The starting design is a nanobody against a MaoC-like domain-containing protein from Vibrio ishigakensis (the sequence used may be only one domain of it). Every structure and every verdict on binding below came out of a computer model, and nothing here was measured at the bench.

Target sequence: MFLTPYFVQENNQFHFTRAQASNFAKGIAGDFNPIHDEDNSRFCVPGDLLFAVMLQQEGISRSMEFTFSGMVTEGTELHINHESEENKAVVDENDKVYLACTVRAKTVRMPSLSKK
Starting nanobody: EVQLVESGGGLVQPGGSLRLSCAASGRTSSTFLMGWYRQAPGKGRELVAGIFVARGTTGYADSVKGRFTISRDNAKNTLYLQMNSLRPEDTAVYYCAFILRYDYPNSITYTDYWGQGTLVTVSS

Predicted structure:
Amino acid sequence: MFLTPYFVQENNQFHFTRAQASNFAKGIAGDFNPIHDEDNSRFCVPGDLLFAVMLQQEGISRSMEFTFSGMVTEGTELHINHESEENKAVVDENDKVYLACTVRAKTVRMPSLSKK
Amino acid sequence: EVQLVESGGGLVQPGGSLRLSCAASGRTSSTFLMGWYRQAPGKGRELVAGIFVARGTTGYADSVKGRFTISRDNAKNTLYLQMNSLRPEDTAVYYCAFILRYDYPNSITYTDYWGQGTLVTVSS
Repeated sequence: MFLTPYFVQENNQFHFTRAQASNFAKGIAGDFNPIHDEDNSRFCVPGDLLFAVMLQQEGISRSMEFTFSGMVTEGTELHINHESEENKAVVDENDKVYLACTVRAKTVRMPSLSKK
Repeated sequence: EVQLVESGGGLVQPGGSLRLSCAASGRTSSTFLMGWYRQAPGKGRELVAGIFVARGTTGYADSVKGRFTISRDNAKNTLYLQMNSLRPEDTAVYYCAFILRYDYPNSITYTDYWGQGTLVTVSS
């Protein structure tokens, strides 16, 4: 798997360790924000990592907008909830939403391809 | 806005090699991920290989690891996929995709740009 070093997946759930998230932030995304440091008391998982997991698991459609509504921490068990083809969310076991994803536009010819 | 044009597809025998090219033009400065996807007839798209632009880190699907190599030429704004040891199951239309990332105060937008695709057929 493309992102296997950066998250833990079991069945339809996934989570991150501090090391995985920090390594992705610094080593892949070039994101050196201290809130992604392993030893930060306010640690959170970088948004680019959540996007990358969604890209791998769900694919991508034309122009997706992500809205963050909670800070993902290490060990939080997440899954992707499909509200519709246009609306997906990353949620925990209690259905708390951490990330909402809205697809803004699709091409009428090939839904899996984008068109400017 | 980004335009992508793939080339290099064709018919090749099992065990053979092909090199795909993707010429990019337009505003590519916000690119987060450059990648190759493939789609066999009647199946969904799968990510084959990608480059995370910030650090140049590459990643591969397990099915192609060790056989395919993704690379880029920044001067020519061109993405490549070197495909070696080709198998019949690699038969698909291969699409180049650039994923751009736009940062806003309360959201992040990711926008995908795709080429027209190039057909790769691996058959005896």

Residues are numbered sequentially along each chain, not by an antibody scheme.

The nanobody sat mainly on its second and third CDR loops. In CDR2, Phe52 packed on the target's Phe2 and Ile28, Ala54 on Ala29, and Arg55 on Gly27, Ile28 and Gly30. In CDR3, Arg101 formed a salt bridge with the target's Asp48. Tyr110 hydrogen-bonded to that same Asp48, packed on Phe51 and Phe66, and paired backbone to backbone with Met64. Ile108 made a similar backbone pairing with Phe66, while Ile99 and Asp112 both reached Ile60. From CDR1, Phe32 covered Asp48 and Phe51.

## Design 1: Gly59, Arg101 and Tyr110

The substitutions were Gly59 to Ala, Arg101 to Pro and Tyr110 to Leu. Together they were predicted to be very harmful, so the starting design remained the template. Gly59, in CDR2, had only grazed the target's Phe2, but the two CDR3 residues both engaged Asp48. The model gave no trustworthy placement for the variant, so its new contacts can't be read. A likely reason is that neither Pro nor Leu has a side chain that can pair with an acidic residue. The three changes can't be separated.

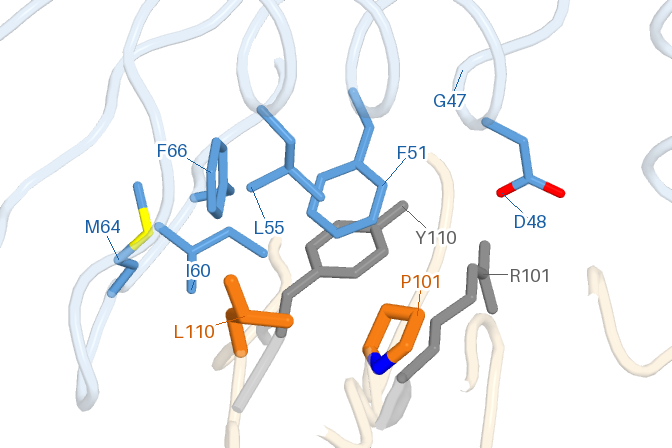
Tyr110 to Leu and Arg101 to Pro, with the old side chains in gray, the new ones in orange and the target's residues, including Asp48, Phe51 and Phe66, in blue. Here and below, any dashes link polar atoms that lie close in one sampled model; some don't hold up in repeat predictions, and the text doesn't count them.

## Design 2: Phe52

Phe52 to Leu was made alone, and predicted binding was greatly reduced; the template did not change. In the template, this CDR2 side chain packed on the target's Phe2 and Ile28. With Leu, no reliable complex was predicted. Leu is still hydrophobic, so greasiness alone was apparently not enough; the loss probably reflects its smaller size and missing aromatic ring.

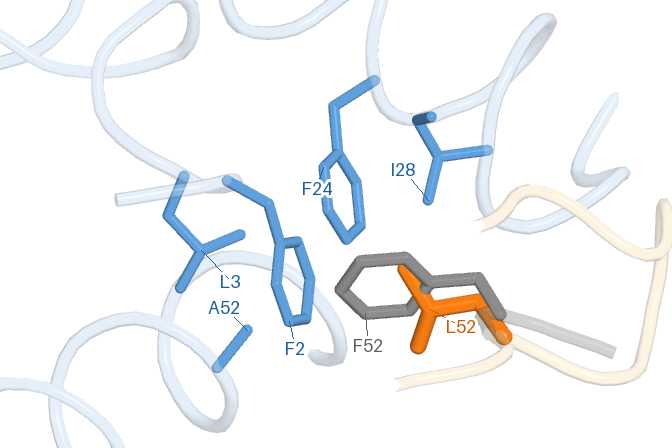
Phe52 to Leu, shown with the target's Phe2, Phe24 and Ile28.

## Design 3: Leu33, Tyr110 and Asp112

Leu33 to Ile, Tyr110 to Asp and Asp112 to Tyr went in together. The modelled interface deteriorated badly, and the starting design was kept. Leu33, in CDR1, had little contact with the target's Leu55. Asp112, in CDR3, packed on Ile60 and hydrogen-bonded to the backbone of Arg62, and Tyr110 held its place by Asp48 and the two phenylalanines. The model could not settle on a pose for the variant. Asp at 110 would bring a negative charge towards the target's own Asp48, which may be part of the problem, though the other two changes can't be cleared.

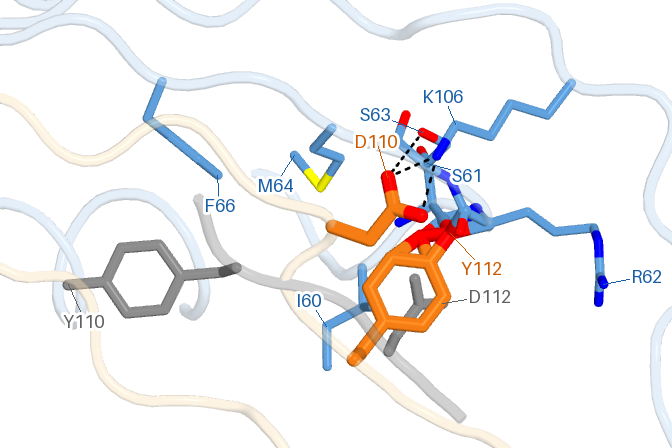
Tyr110 to Asp and Asp112 to Tyr, shown with the target's Ile60, Arg62, Met64 and Phe66.

## Design 4: Ile99 and Asn106

Ile99 to Leu was paired with Asn106 to Thr, both in CDR3. This design ranked far worse than the template, which stayed in place. Ile99 had packed on the target's Phe51 and Ile60, whereas Asn106 only skimmed Phe66 and Thr67. The variant had no dependable pose. Leu and Ile have the same size and polarity, differing only in shape, so the contacts don't really explain so large a drop or show which substitution caused it.

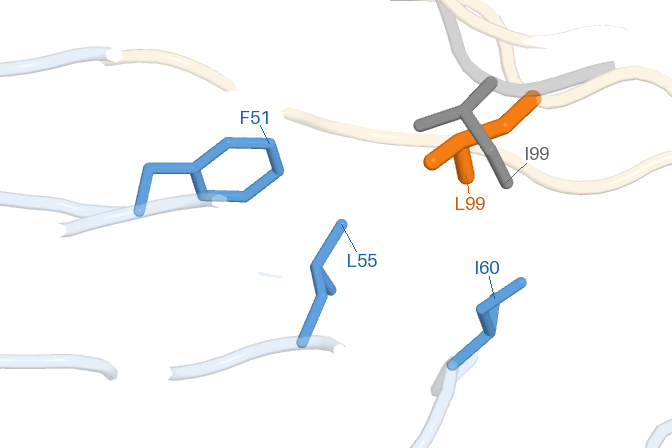
Ile99 to Leu, shown with the target's Phe51, Leu55 and Ile60.

## Design 5: Phe52, Arg101 and Asp112

Here Phe52 became His, Arg101 became Gln and Asp112 became Glu. A large predicted loss followed, and the template was unchanged. The old residues had supplied packing on Phe2 and Ile28, the salt bridge to Asp48, and a hydrogen bond to the backbone of Arg62, respectively. None of these could be traced in the variant, whose placement was too uncertain. One plausible contributor is Gln101, which is polar but has no charge to offer the target's Asp48. No single change can be blamed.

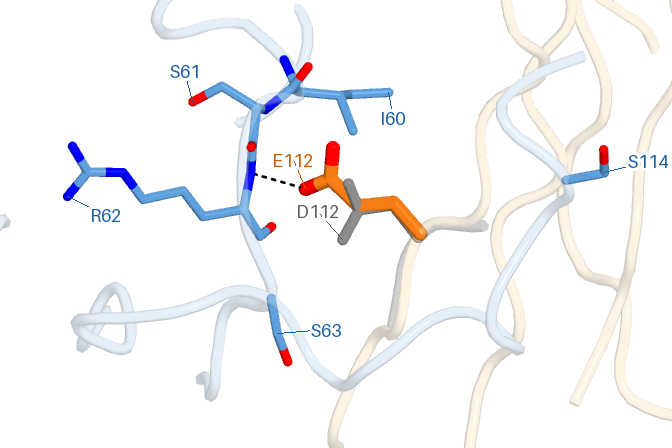
Asp112 to Glu, shown with the target's Ile60, Ser61, Arg62 and Ser63.

## Design 6: Ile108 and Tyr110

Two CDR3 substitutions, Ile108 to Phe and Tyr110 to Leu, were tested as a pair. Predicted binding was again much reduced, leaving the starting design as template. Ile108 packed on the target's Phe68 and paired through its backbone with Phe66; Tyr110 sat nearby against Phe66, Phe51 and Asp48. The model was unsure where the new version belonged. Leu110 can't make the side-chain hydrogen bond to Asp48, a probable factor, but the bulkier Phe108 may have mattered as well.

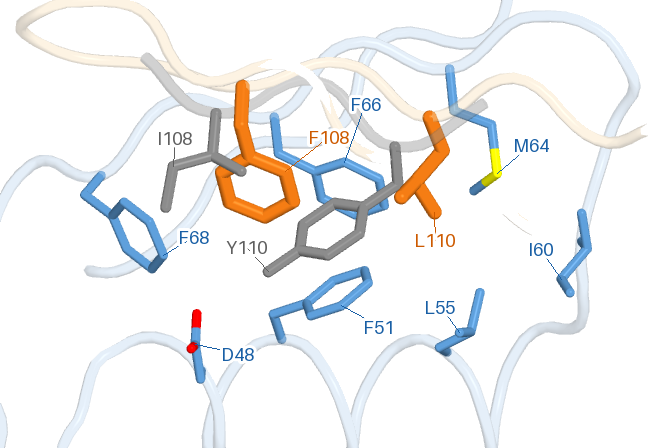
Tyr110 to Leu and Ile108 to Phe, shown with the target's Asp48, Phe51, Phe66 and Phe68.

## Design 7: Gly59 and Arg101

Gly59 to Val was combined with Arg101 to Tyr. The pair ranked worse, a plain loss, and was not carried forward. Gly59 had offered the target's Phe2 almost nothing, while Arg101 held the salt bridge to Asp48. The variant's pose was not reliable enough to show what replaced them. Tyr is large and can hydrogen-bond, but it lacks Arg's positive charge, which may explain the loss if position 101 was responsible.

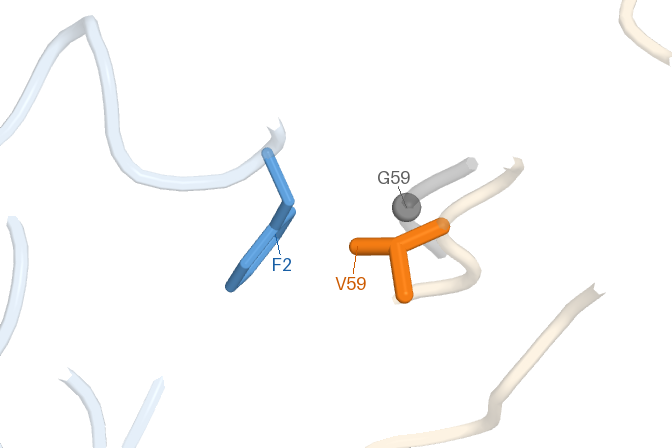
Gly59 to Val, shown with the target's Phe2.

## Design 8: Tyr110

Tyr110 to Trp was tried by itself. Predicted binding was essentially unchanged, so the starting design stayed the template. Trp110 kept a hydrogen bond to the target's Asp48 and packed on Phe51 and Phe66, adding Gly47, Phe68 and the target's Leu99. Its backbone pairing moved from Met64 to Phe66, and neighbouring Thr109 now packed on Glu65. Trp is also a large aromatic residue that can hydrogen-bond, which probably explains why it was tolerated. The extra contacts brought no predicted gain.

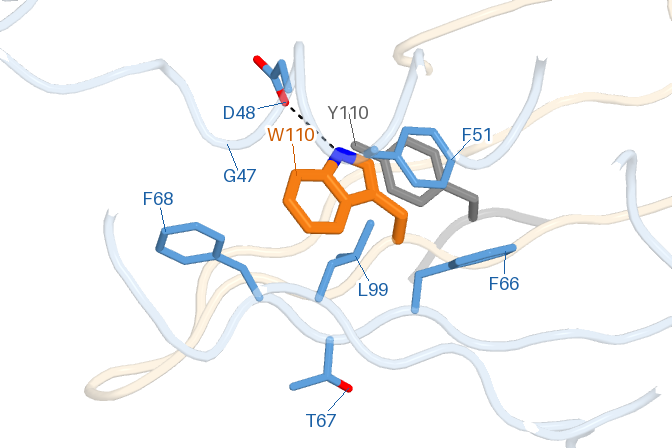
Tyr110 to Trp, shown with the target's Asp48, Phe51, Phe66, Phe68 and Leu99.

## Design 9: Tyr110

This time Tyr110 became Phe, again as a lone substitution. It was predicted to be very harmful, and the template stood. Phe keeps the aromatic ring that lay against the target's Phe51 and Phe66 and loses only the hydroxyl. Although no firm pose came back, the comparison is clean: an aromatic ring that can't hydrogen-bond to Asp48 seems not to be enough here.

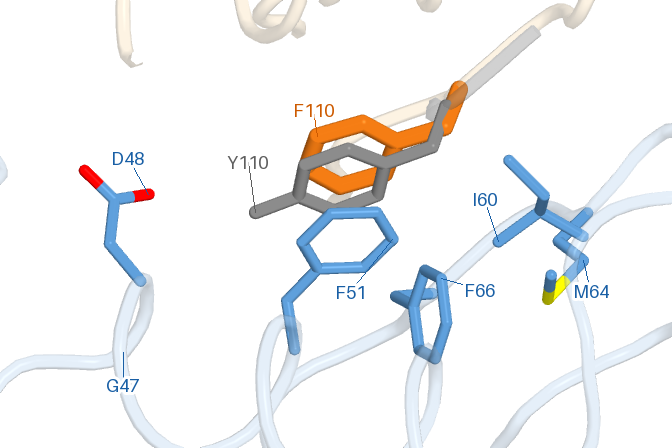
Tyr110 to Phe, shown with the target's Asp48, Phe51, Met64 and Phe66.

## Design 10: Tyr102, Thr109 and Asp112

Three CDR3 substitutions came together: Tyr102 to Phe, Thr109 to Ile and Asp112 to Leu. The modelled interface improved, and this design became the new template. Residue 102 had no steady contact before or after. Thr109 had hovered near Ser63, Met64 and Glu65; Ile109 packed on Glu65. Leu112 gave up Asp112's hydrogen bond to the backbone of Arg62, but packed on Ser61 as well as Ile60. Added hydrophobic surface probably helped, though the share due to each change is unknown.

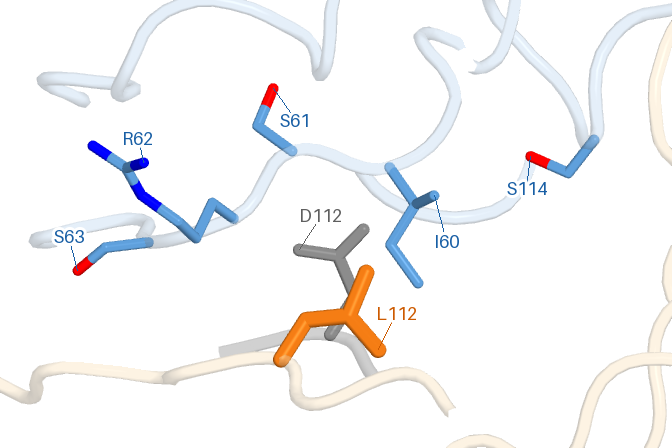
Asp112 to Leu, shown with the target's Ile60, Ser61, Arg62 and Ser63.

## Design 11: Phe52, Thr58 and Leu112

Against the new template, Phe52 became Trp, Thr58 became Lys and Leu112 became His. The set made no real difference to predicted binding and was not adopted. Trp52 still packed on the target's Ile28, exchanging Phe2 for Ala52. Thr58 had only brushed Phe2, and Lys58 had no steady contact. His112 stayed on Ile60 and hydrogen-bonded to the backbone of Arg62, but lost Ser61. These look like roughly even trades, perhaps because Trp is, like Phe, large and aromatic.

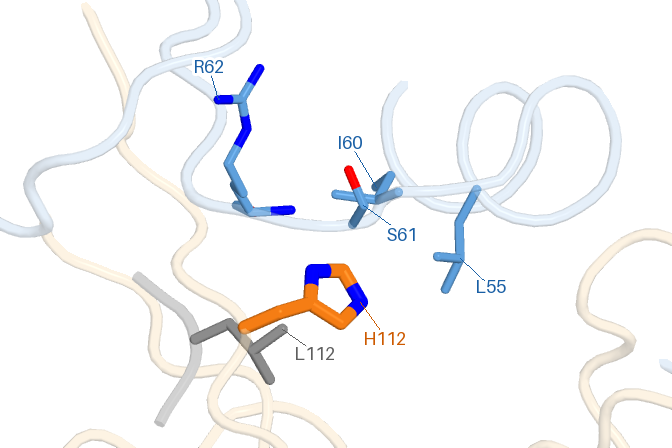
Leu112 to His, shown with the target's Leu55, Ile60, Ser61 and Arg62.

## Design 12: Phe52, Ala54 and Ser107

Phe52 to His, Ala54 to Arg and Ser107 to Thr were introduced at once. This design ranked far worse, and the template from design 10 was retained. Phe52 and Ala54 had packed on the target's Ile28 and Ala29, among others, while Ser107 made only loose contact around Glu65 to Phe68. The prediction did not converge on a believable complex. Arg54 is much larger than Ala and charged, so it may have fitted poorly beside Ala29, but the three effects can't be split.

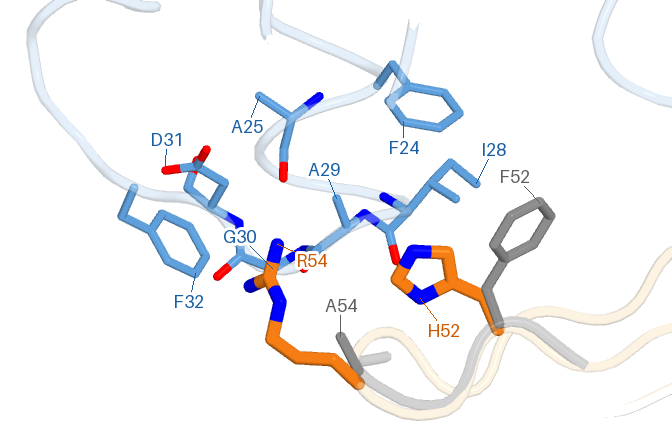
Phe52 to His and Ala54 to Arg, laid onto the earlier design's pose, with the target's Phe24, Ile28 and Ala29 among the residues drawn.

## Design 13: Gly59 and Asn106

Gly59 to Phe was joined by Asn106 to Gly. A predicted gain resulted, and the pair was carried into the template. Phe59 now packed on the target's Phe2, which Gly59 had scarcely met. Gly106 lost the hydrogen bond that Asn106's side chain had made to the backbone of Phe68, keeping only light contact there. The new aromatic contact is the likelier source of the gain, but the whole pose also shifted, so that remains a guess.

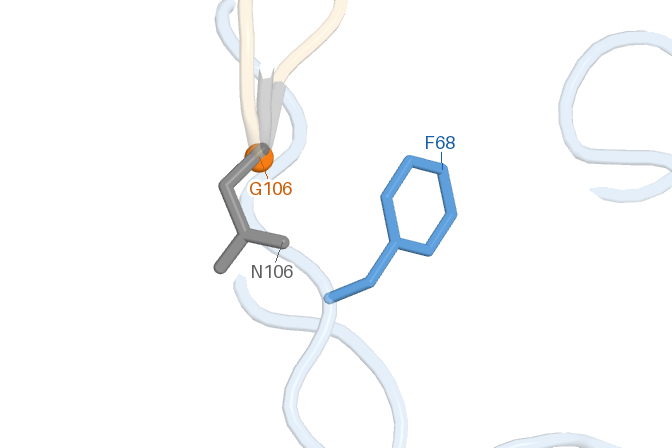
Asn106 to Gly, shown with the target's Phe68.

## Design 14: Leu100

Leu100 to Lys was a single CDR3 substitution. It was predicted to be harmless, with no meaningful change in rank, and the template stayed as it was. Neither Leu100 nor Lys100 had a steady contact with the target, which fits the flat result. The pose did shift, and the contacts don't say why.

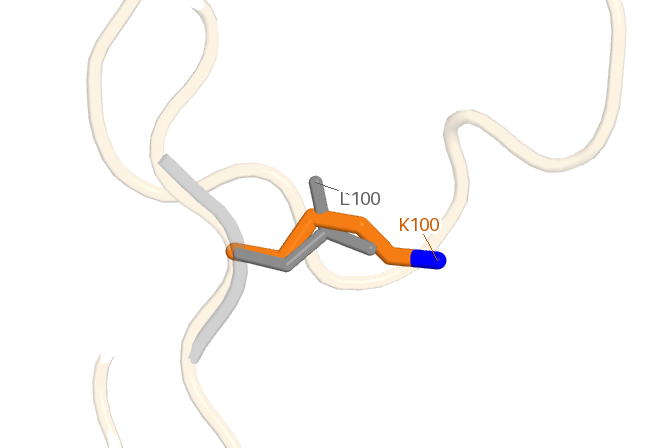
Leu100 to Lys, with no target residue close enough to be drawn.

## Design 15: Thr111

Thr111 to Leu, also alone, brought a large predicted gain and became the new template. Thr111 had merely skirted the target's Arg62 and Ser63, whereas Leu111 packed on Val108, a natural match of two hydrophobic side chains. Contacts also appeared elsewhere: the binder's Tyr37 hydrogen-bonded to the backbone of Ile60, Leu47 packed on Leu55, and Arg55 hydrogen-bonded to the backbone of Lys26. How much each contributed can't be told.

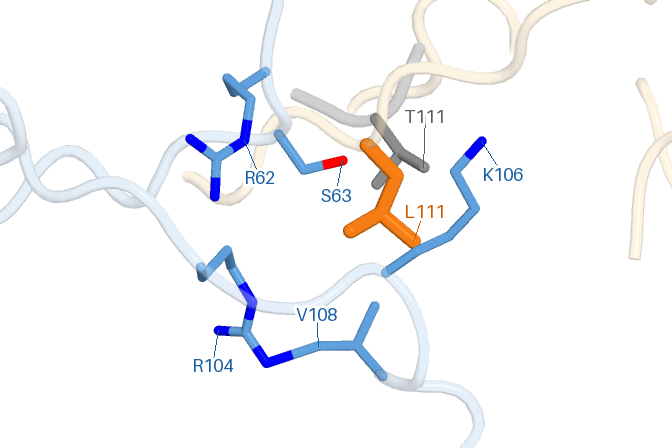
Thr111 to Leu, shown with the target's Arg62, Arg104, Lys106 and Val108.

## Design 16: Phe32, Arg101 and Ile108

Phe32 to Tyr, Arg101 to Glu and Ile108 to Val were combined. Predicted binding fell sharply, and the design was dropped. In the template, Phe32 packed on the target's Asp48 and Phe51, Arg101 held its salt bridge to Asp48, and Ile108 packed on Gly47 and Phe68. No convincing pose emerged for the variant. Glu101 would set a negative charge against Asp48, a reasonable suspect, though the other two substitutions could have contributed.

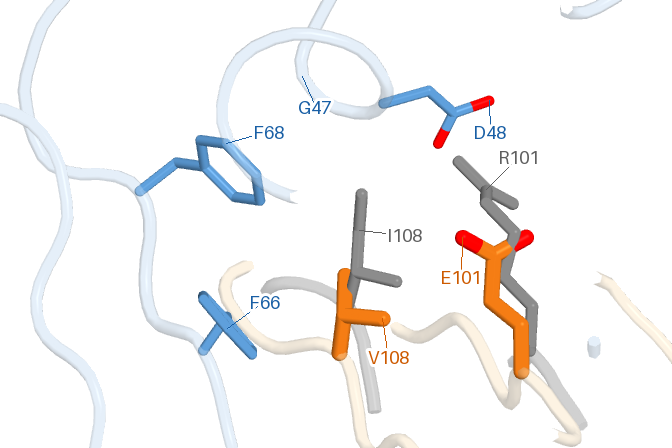
Ile108 to Val and Arg101 to Glu, shown with the target's Gly47, Asp48, Phe66 and Phe68.

## Where the template ended up

The best design overall was number 15, which carries the changes from designs 10, 13 and 15 and was predicted to be far better than the start.

Final nanobody: EVQLVESGGGLVQPGGSLRLSCAASGRTSSTFLMGWYRQAPGKGRELVAGIFVARGTTFYADSVKGRFTISRDNAKNTLYLQMNSLRPEDTAVYYCAFILRFDYPGSIIYLLYWGQGTLVTVSS

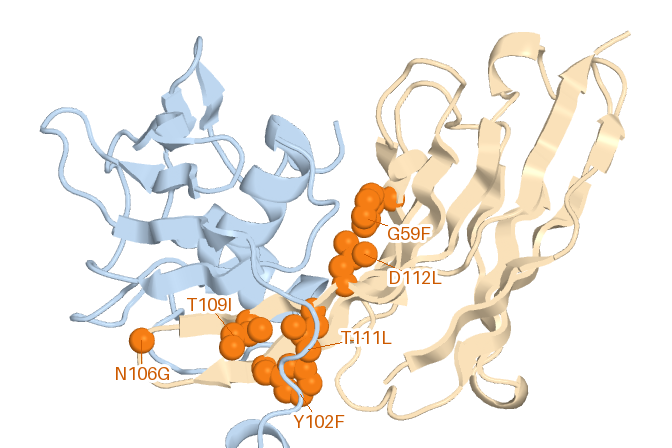
The whole final complex, with the target in pale blue, the binder in pale orange and the side chains that differ from the start as orange spheres.

## What this target wants from a binder

The predictions favor a CDR3 anchored on the target's Asp48. Position 110 wants a large aromatic residue that can also hydrogen-bond: Tyr and Trp ranked alike, while Phe alone was very harmful. Arg suits position 101 through its salt bridge; Pro, Gln, Tyr and Glu all appeared in losing designs, though always with other changes.

In CDR2, position 52 favors a large, hydrophobic aromatic residue. Leu alone failed, Trp was tolerated within a neutral set, and His appeared only in losing sets. Phe59 looks useful against the target's Phe2, but it arrived together with Gly106. A small residue at 54 is the safer choice beside Ala29, on the evidence of one mixed design.

Along the far end of CDR3, hydrophobic side chains did well. Leu111 against Val108 has the clearest support, having been tested alone. Ile109 and Leu112 came in as part of a winning set, and His112 was tolerated in another. Ile is the safe choice at 99 and 108, since its replacements there appeared only in losing combinations. Position 100 seems free to vary.

The things to avoid are negative charge facing Asp48, loss of the hydrogen bond from position 110, and a shrunken side chain at position 52.